Scientist: How does a small helical binder grip a surface where greasy side chains and prolines lie among arginines and acids? It has to cover the nonpolar patches without stranding the charges. The target is the YgjP-like metallopeptidase domain-containing protein from Patulibacter medicamentivorans.

Target sequence: MVPEPGRRRVHRAGDRIAVPADPELRGRALESWYRARARDEARPRLDLAATALGVDVLRLRITDTRSRWGSCSTSGTISLSWRLLLAPPECLDYVVWHEACHLIHAHHGASFWRLLESHRPHWREPAGWLRENGADLHLWLASAG

Starting minibinder: SEERAARAAAGGPDYARYFDNLMVAAQFHALQLLEGAPPAERERIRRRVYDFLKKRLPYEDSLKEVLRAVDRVVAEGRQ

The two are predicted to dock like this:
Amino acid sequence: MVPEPGRRRVHRAGDRIAVPADPELRGRALESWYRARARDEARPRLDLAATALGVDVLRLRITDTRSRWGSCSTSGTISLSWRLLLAPPECLDYVVWHEACHLIHAHHGASFWRLLESHRPHWREPAGWLRENGADLHLWLASAG
Amino acid sequence: SEERAARAAAGGPDYARYFDNLMVAAQFHALQLLEGAPPAERERIRRRVYDFLKKRLPYEDSLKEVLRAVDRVVAEGRQ
Repeated sequence: MVPEPGRRRVHRAGDRIAVPADPELRGRALESWYRARARDEARPRLDLAATALGVDVLRLRITDTRSRWGSCSTSGTISLSWRLLLAPPECLDYVVWHEACHLIHAHHGASFWRLLESHRPHWREPAGWLRENGADLHLWLASAG
Repeated sequence: SEERAARAAAGGPDYARYFDNLMVAAQFHALQLLEGAPPAERERIRRRVYDFLKKRLPYEDSLKEVLRAVDRVVAEGRQ
């Protein structure tokens, strides 16, 4: 990681990651970089899930909420934490499918779990990983108020 | 650790991006915490960073690279 004077954004070039030299700008720039990367990794997965489920996603939001990894609004907005990038890729995949299934079943009943399992039969493994390790993901880049 | 290394080698582009995400976060996490830390807290924070990274970084060379940066900041903080 290379601090560079006058740089405003994070830039990746091969093995180098160039960051702002100003510590306050560096923190904001890195979060913005992760949010953009989270959108790029989540969008194709969400599009695949939406096509397979026959549903429409109104909007993808990238968040940093502590209470949950993802959510689905009644209007069809799916929100995902960028911190899922710090978990194995199966975890992002699982949360995408979980939230996409909420476009069909609003609640965690038997129908919801059968639908999810029919598309992701091994969903319990990434769900377990997030249960056991998820709290640690909030420690990365944590801002003290 | 051998299982994690084998999974990295076999995991393809998704795992390559995952390990890259972790490496960037690890370097920033270490720099952010140590750069802003009072001198009295730096060794404690260094140990916390080491313990956290040891569990989560899949490549020993990446861990060593981050730890060298951490050690440099701690040494400079003794002034």

Colleague: The structures are computed, and every effect on binding is a judgment drawn from the predicted interface, not a measurement. The binder's second helix makes most of the contacts, running from the target's P89 and E90, past W33 and Y34, to M1 and R26.

Scientist: With the starting binder as the current lead, what does R17K/Y18I/F28I do?

Colleague: The modelled interface deteriorates sharply, and the mutant has no reliable placement. In the lead, R17 pairs with the target's E41, Y18 covers its L86 to P89 stretch, and F28 sits among its M1, R26, G27, L30 and L141. Isoleucine may be too compact to replace those rings, but the mutations cannot be judged separately.

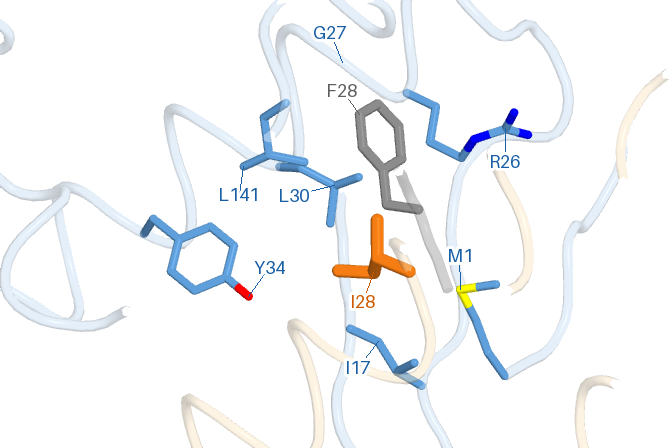
F28I near target M1, R26, L30 and L141, with the old side chain gray, the new one orange and target residues blue. Only one of the repeated predictions is pictured each time, with dashes for its possible hydrogen bonds; a bond that most other predictions lack is treated as absent in the text.

Scientist: What about V24N/F28I?

Colleague: That is expected to hurt. V24 nestles among the target's I17, L30, W33 and Y34, whereas asparagine trades those contacts for a hydrogen bond to its R12. I28 reaches only the target's M1 and L30. Both changes reduce nonpolar contact, so either could be responsible.

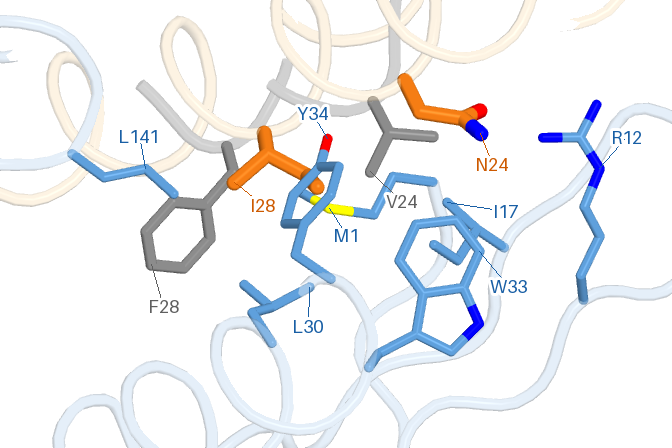
V24N/F28I near target R12, I17, L30, W33 and Y34.

Scientist: And adding a hydroxyl with F52Y?

Colleague: The calculation is indifferent. Tyrosine keeps the contact with the target's W140, hydrogen-bonds to it and touches D136. The new bond may merely replace one to water, so F52 stays.

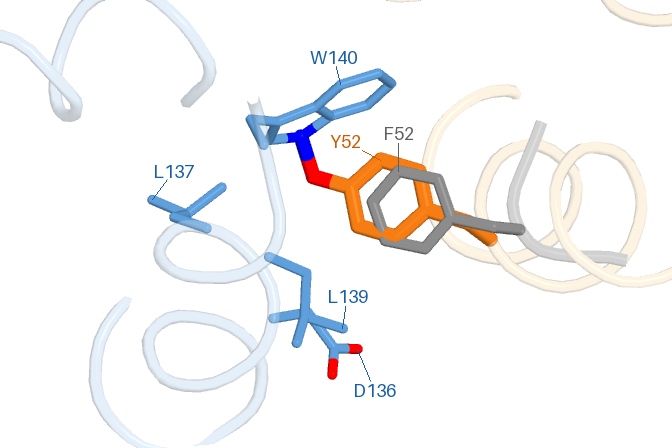
F52Y beside target D136 and W140.

Scientist: How does D20E/R46N fare?

Colleague: No real change is predicted. The longer acid preserves the salt bridges to the target's R12 and R37, and binder position 46 makes no lasting contact either way. Neither mutation is kept.

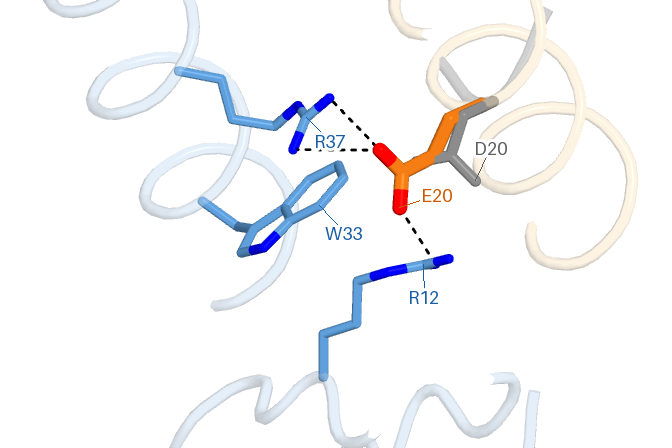
D20E with target R12, W33 and R37.

Scientist: What happens with Y15G/N21D/V24K?

Colleague: It is a large predicted loss, with no dependable bound arrangement. Glycine removes a ring that rests on the target's P89 and hydrogen-bonds to E90. Aspartate alters the binder's link to target R37 and L85, and lysine puts a charge where valine meets hydrophobic residues. The blame cannot be apportioned.

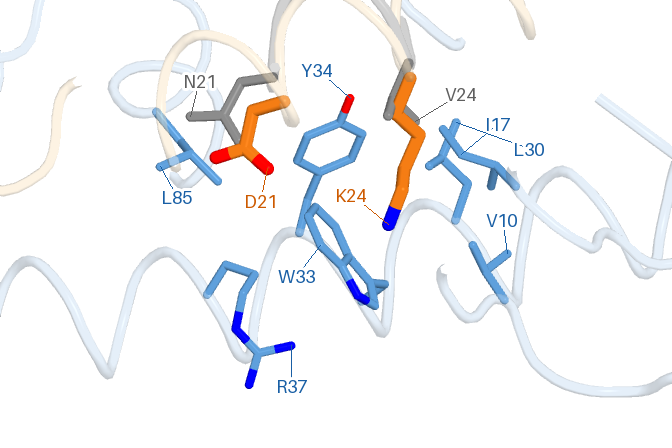
N21D and V24K near target I17, L30, W33, Y34 and R37.

Scientist: And N21D/F52Y?

Colleague: The modelled interface holds level, so the lead stands. D21 gives up the target's L85 and forms a salt bridge with R37, while the binder's D20 loses its own bridge to that arginine. Y52 still touches target W140. This suggests that N21D alone does not explain the previous collapse.

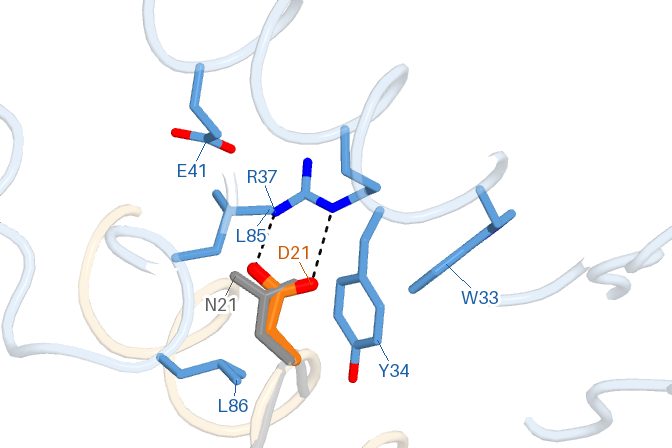
N21D near target Y34, R37 and L85.

Scientist: What does F52H do?

Colleague: It makes little difference to the prediction and is not adopted. Histidine leans on the target's W140 as phenylalanine does, so this position seems to accept rings of varying polarity.

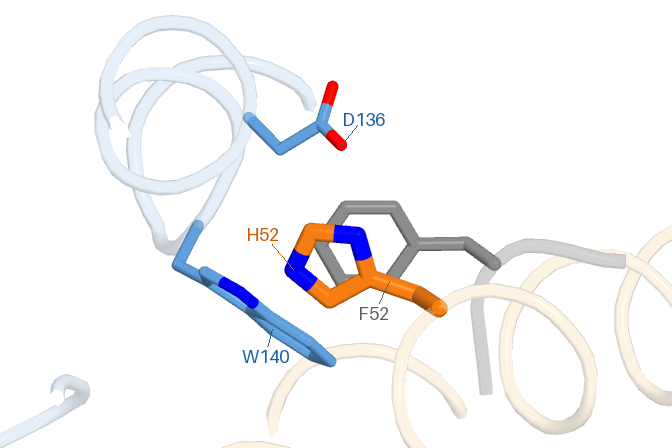
F52H beside target D136 and W140.

Scientist: How about Y18D/E35A/L53G?

Colleague: The calculation strongly disfavors it and cannot place the binder with confidence. Aspartate seems a poor cover for the target's nonpolar L86 to P89 stretch, and alanine cannot keep E35's salt bridge to target R26. The binder's L53 has no lasting target contact, but glycine could destabilize its helix.

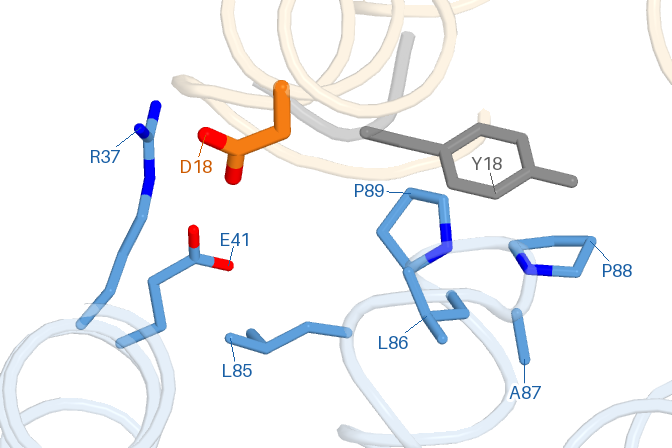
Y18D laid onto the earlier design's pose, near target L86, A87, P88 and P89.

Scientist: What comes of F28E/L31H?

Colleague: Predicted binding is about the same, and the lead stays. Both positions lose the target's M1, but E28 still lies against its L30 and L141 and gains a salt bridge to R26, which H31 also touches. The charge pair may compensate for the lost ring, something isoleucine cannot offer.

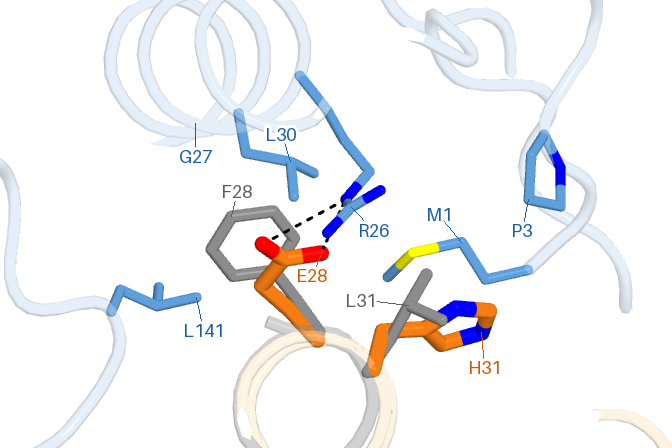
F28E/L31H near target M1, R26, L30 and L141.

Scientist: And R17K/N21H?

Colleague: Neither gain nor loss is predicted, so neither mutation carries forward. Lysine maintains the salt bridge to the target's E41. Histidine lies against target W33 and L85 but drops asparagine's hydrogen bonds to R37 and L85. R17K is tolerated here, which points toward the isoleucines in the first mutant.

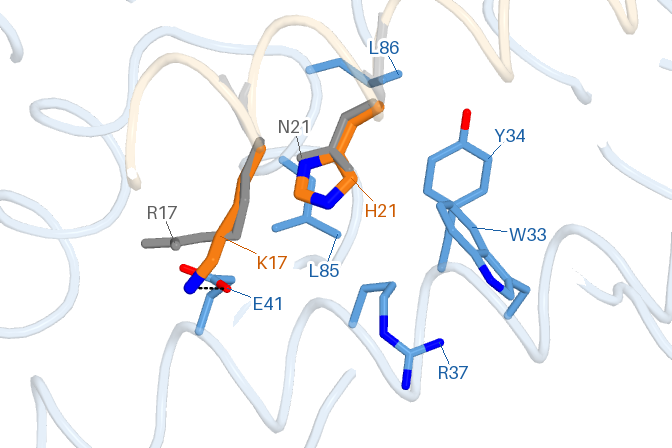
R17K/N21H near target W33, R37, E41 and L85.

Scientist: What about L31F?

Colleague: The modelled interface improves, and this becomes the current lead. Phenylalanine keeps leucine's contacts with the target's M1 and R26 and extends to P3. Elsewhere, binder N21, Q32 and F52 gain contacts with target Y34, R26 and L139, respectively. The benefit may come from snugger seating overall as much as from the ring.

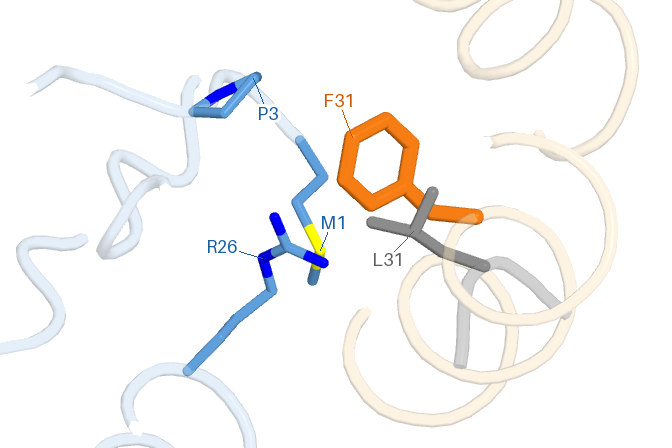
L31F with target M1, P3 and R26.

Scientist: Does Q27R change anything?

Colleague: The computed result is essentially flat. Glutamine touches the target's M1 and hydrogen-bonds to its backbone, whereas arginine bonds to the backbone of target D15. That looks like an even exchange, and Q27 stays.

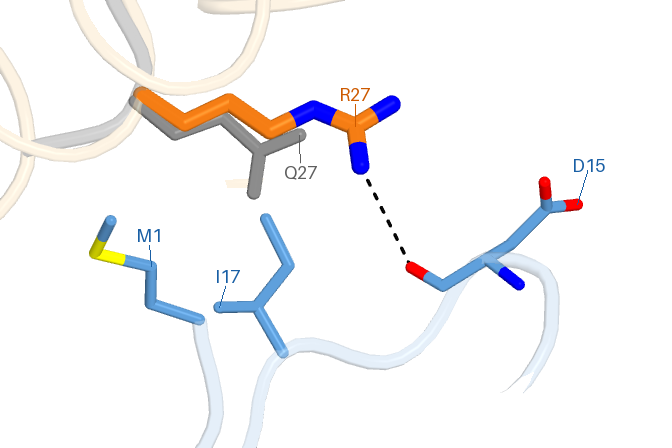
Q27R near target M1, D15 and I17.

Scientist: How does N21R/R48E come out?

Colleague: It is a predicted gain, and both mutations enter the lead. R21 gives up asparagine's hydrogen bonds to the target's R37 and L85, but lies along W33, Y34 and L85 and forms a salt bridge with E41. Its long stem and charged tip plausibly suit that mixed surface. Binder E43 and R46 also gain bridges to target R16 and D15. Position 48 has no lasting contact, though an indirect contribution remains possible.

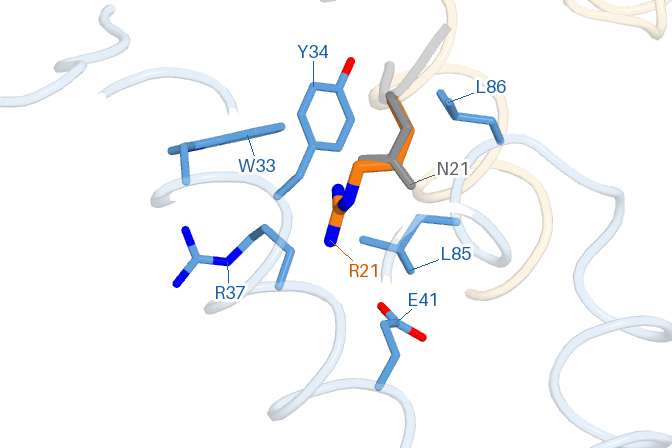
N21R with target W33, Y34, E41 and L85.

Scientist: What about Y50I/D61Q/K64H?

Colleague: That is expected to hurt badly. In the lead, Y50 touches the target's D15, D61 grazes its W129, and K64 meets its D136. None of the replacements holds a contact, and the bridges from binder E43 and R46 vanish too. The binder's later helices may be settling differently.

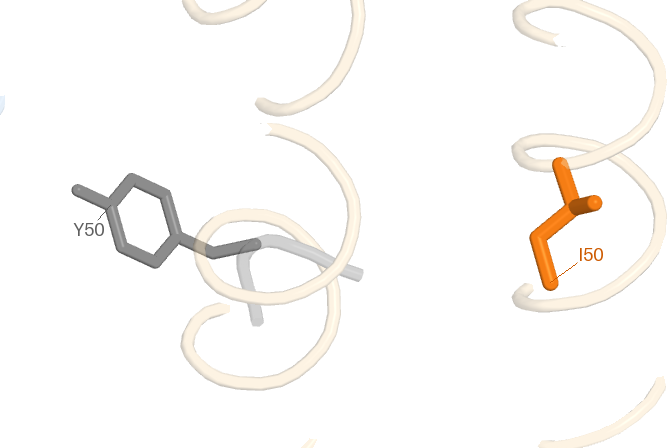
Y50I, with the old binder laid onto the new pose and no target residue close enough to draw.

Scientist: And Y18T/Y50S/L67F?

Colleague: The calculation disfavors it. Threonine only skims the target stretch around A87 and P89 that tyrosine covers. S50 loses the target's D15, F67 loses leucine's faint touch on its W140, and the binder shifts. Shrinking the two tyrosines is a plausible cause, though neither is isolated.

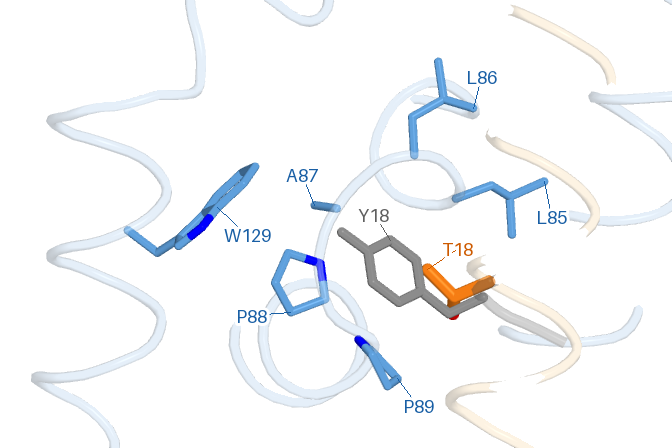
Y18T near target L85, L86, A87, P88 and P89.

Scientist: What does Y15L/L63N give?

Colleague: A predicted loss. L15 merely brushes the target's P89 and cannot make tyrosine's hydrogen bond to E90. N63 gives up leucine's contacts with target L137 and W140 and finds no replacement in this mutant. Either change could matter.

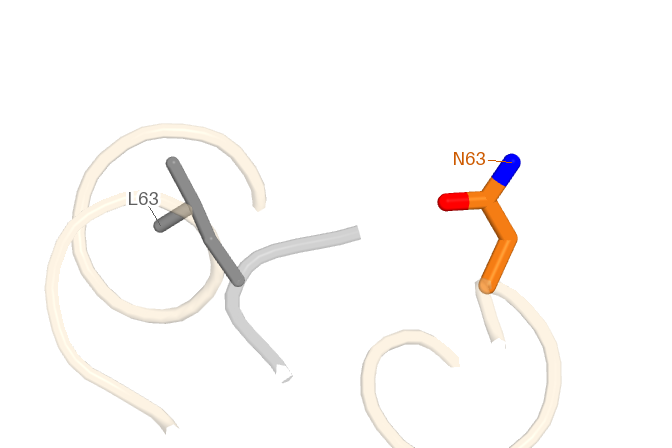
L63N, with the old binder laid onto the new pose and no target residue close enough to draw.

Scientist: How about Y18R/R47N?

Colleague: The modelled interface deteriorates. R18 still meets the target's L86, A87 and P88, and even hydrogen-bonds to the L86 backbone, but it loses P89. Binder position 47 makes no lasting contact, so I suspect that a flexible, charged chain covers these prolines less well than a flat ring.

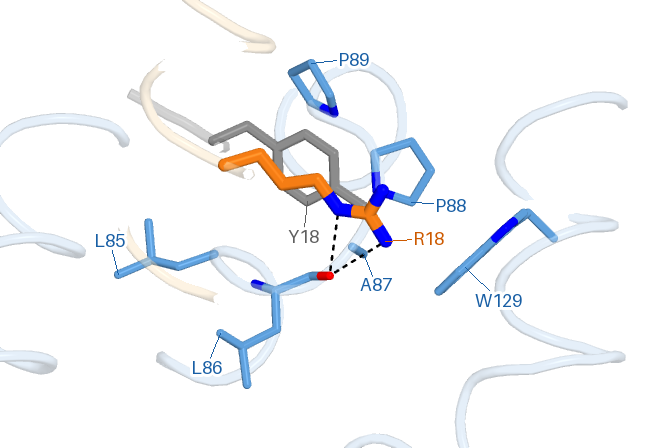
Y18R near target L86, A87, P88 and P89.

Scientist: And F31L/R46Q/L63N?

Colleague: This mutant is favored by the calculation and becomes the current lead. The restored L31 now reaches the target's P3 as well as M1 and R26, so that contact needs no ring. Q46 exchanges arginine's bridge to target D15, and its closeness to the like-charged R16, for a hydrogen bond to the M1 backbone. N63 now hydrogen-bonds to target W140 and the L86 backbone. No mutation earns sole credit, but asparagine's role at 63 appears to depend on the accompanying changes.

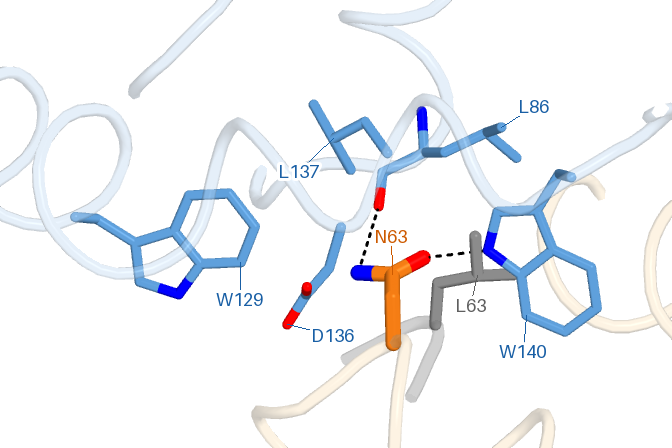
L63N with target L86, D136 and W140.

Scientist: What does K64R do?

Colleague: The prediction barely moves, so K64 stays. Arginine keeps the contacts with the target's D136 and L139 and adds a salt bridge to D136. Competition from water may explain the lack of benefit.

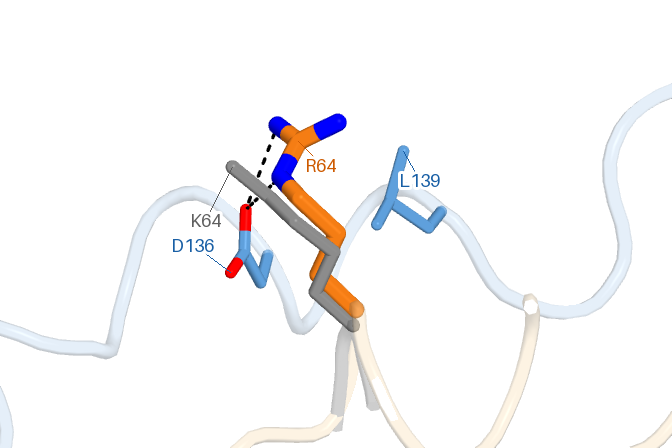
K64R beside target D136 and L139.

Scientist: Which design is best overall?

Colleague: The current lead, which carries N21R/R46Q/R48E/L63N relative to the start. Its modelled interface is confident and far better than the starting one.

Final sequence: SEERAARAAAGGPDYARYFDRLMVAAQFHALQLLEGAPPAERERIQREVYDFLKKRLPYEDSNKEVLRAVDRVVAEGRQ

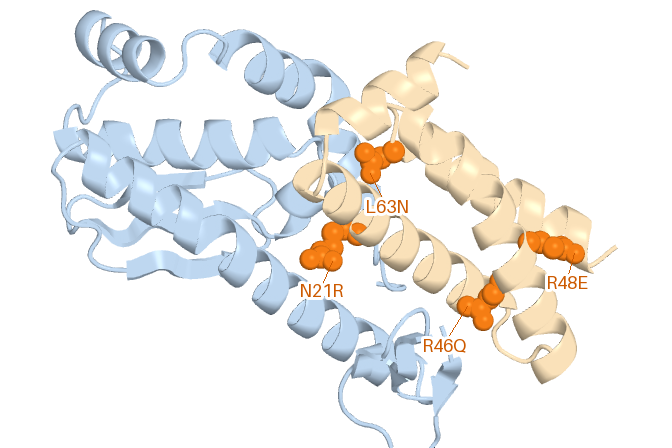
The final complex, with the target pale blue, the binder pale orange and side chains that differ from the start as orange spheres.

Scientist: So what does this target want from a binder?

Colleague: The predictions favor a helix with tyrosines at 15 and 18, over the target's L86 to E90 stretch, and a small hydrophobic residue at 24, against its I17, L30, W33 and Y34. At binder position 21, several polar residues are tolerated, and the best design uses arginine to reach target E41. Acids at binder positions 14, 20 and 35 pair with target R45, R12 and R26.

Around the target's M1 and R26, the favored designs have phenylalanine at 28, though glutamate is tolerated, and leucine or phenylalanine at 31. Binder Q46 and N63 supply hydrogen bonds to target M1 and W140, with support only as part of a combination.

The predictions argue against replacing the tyrosines at 15, 18 or 50, putting polar groups at 24, or using isoleucine at 28, although all of that evidence comes from combined mutations. An extra hydrogen bond or salt bridge at the rim, as at binder positions 52 and 64, brings no predicted gain by itself.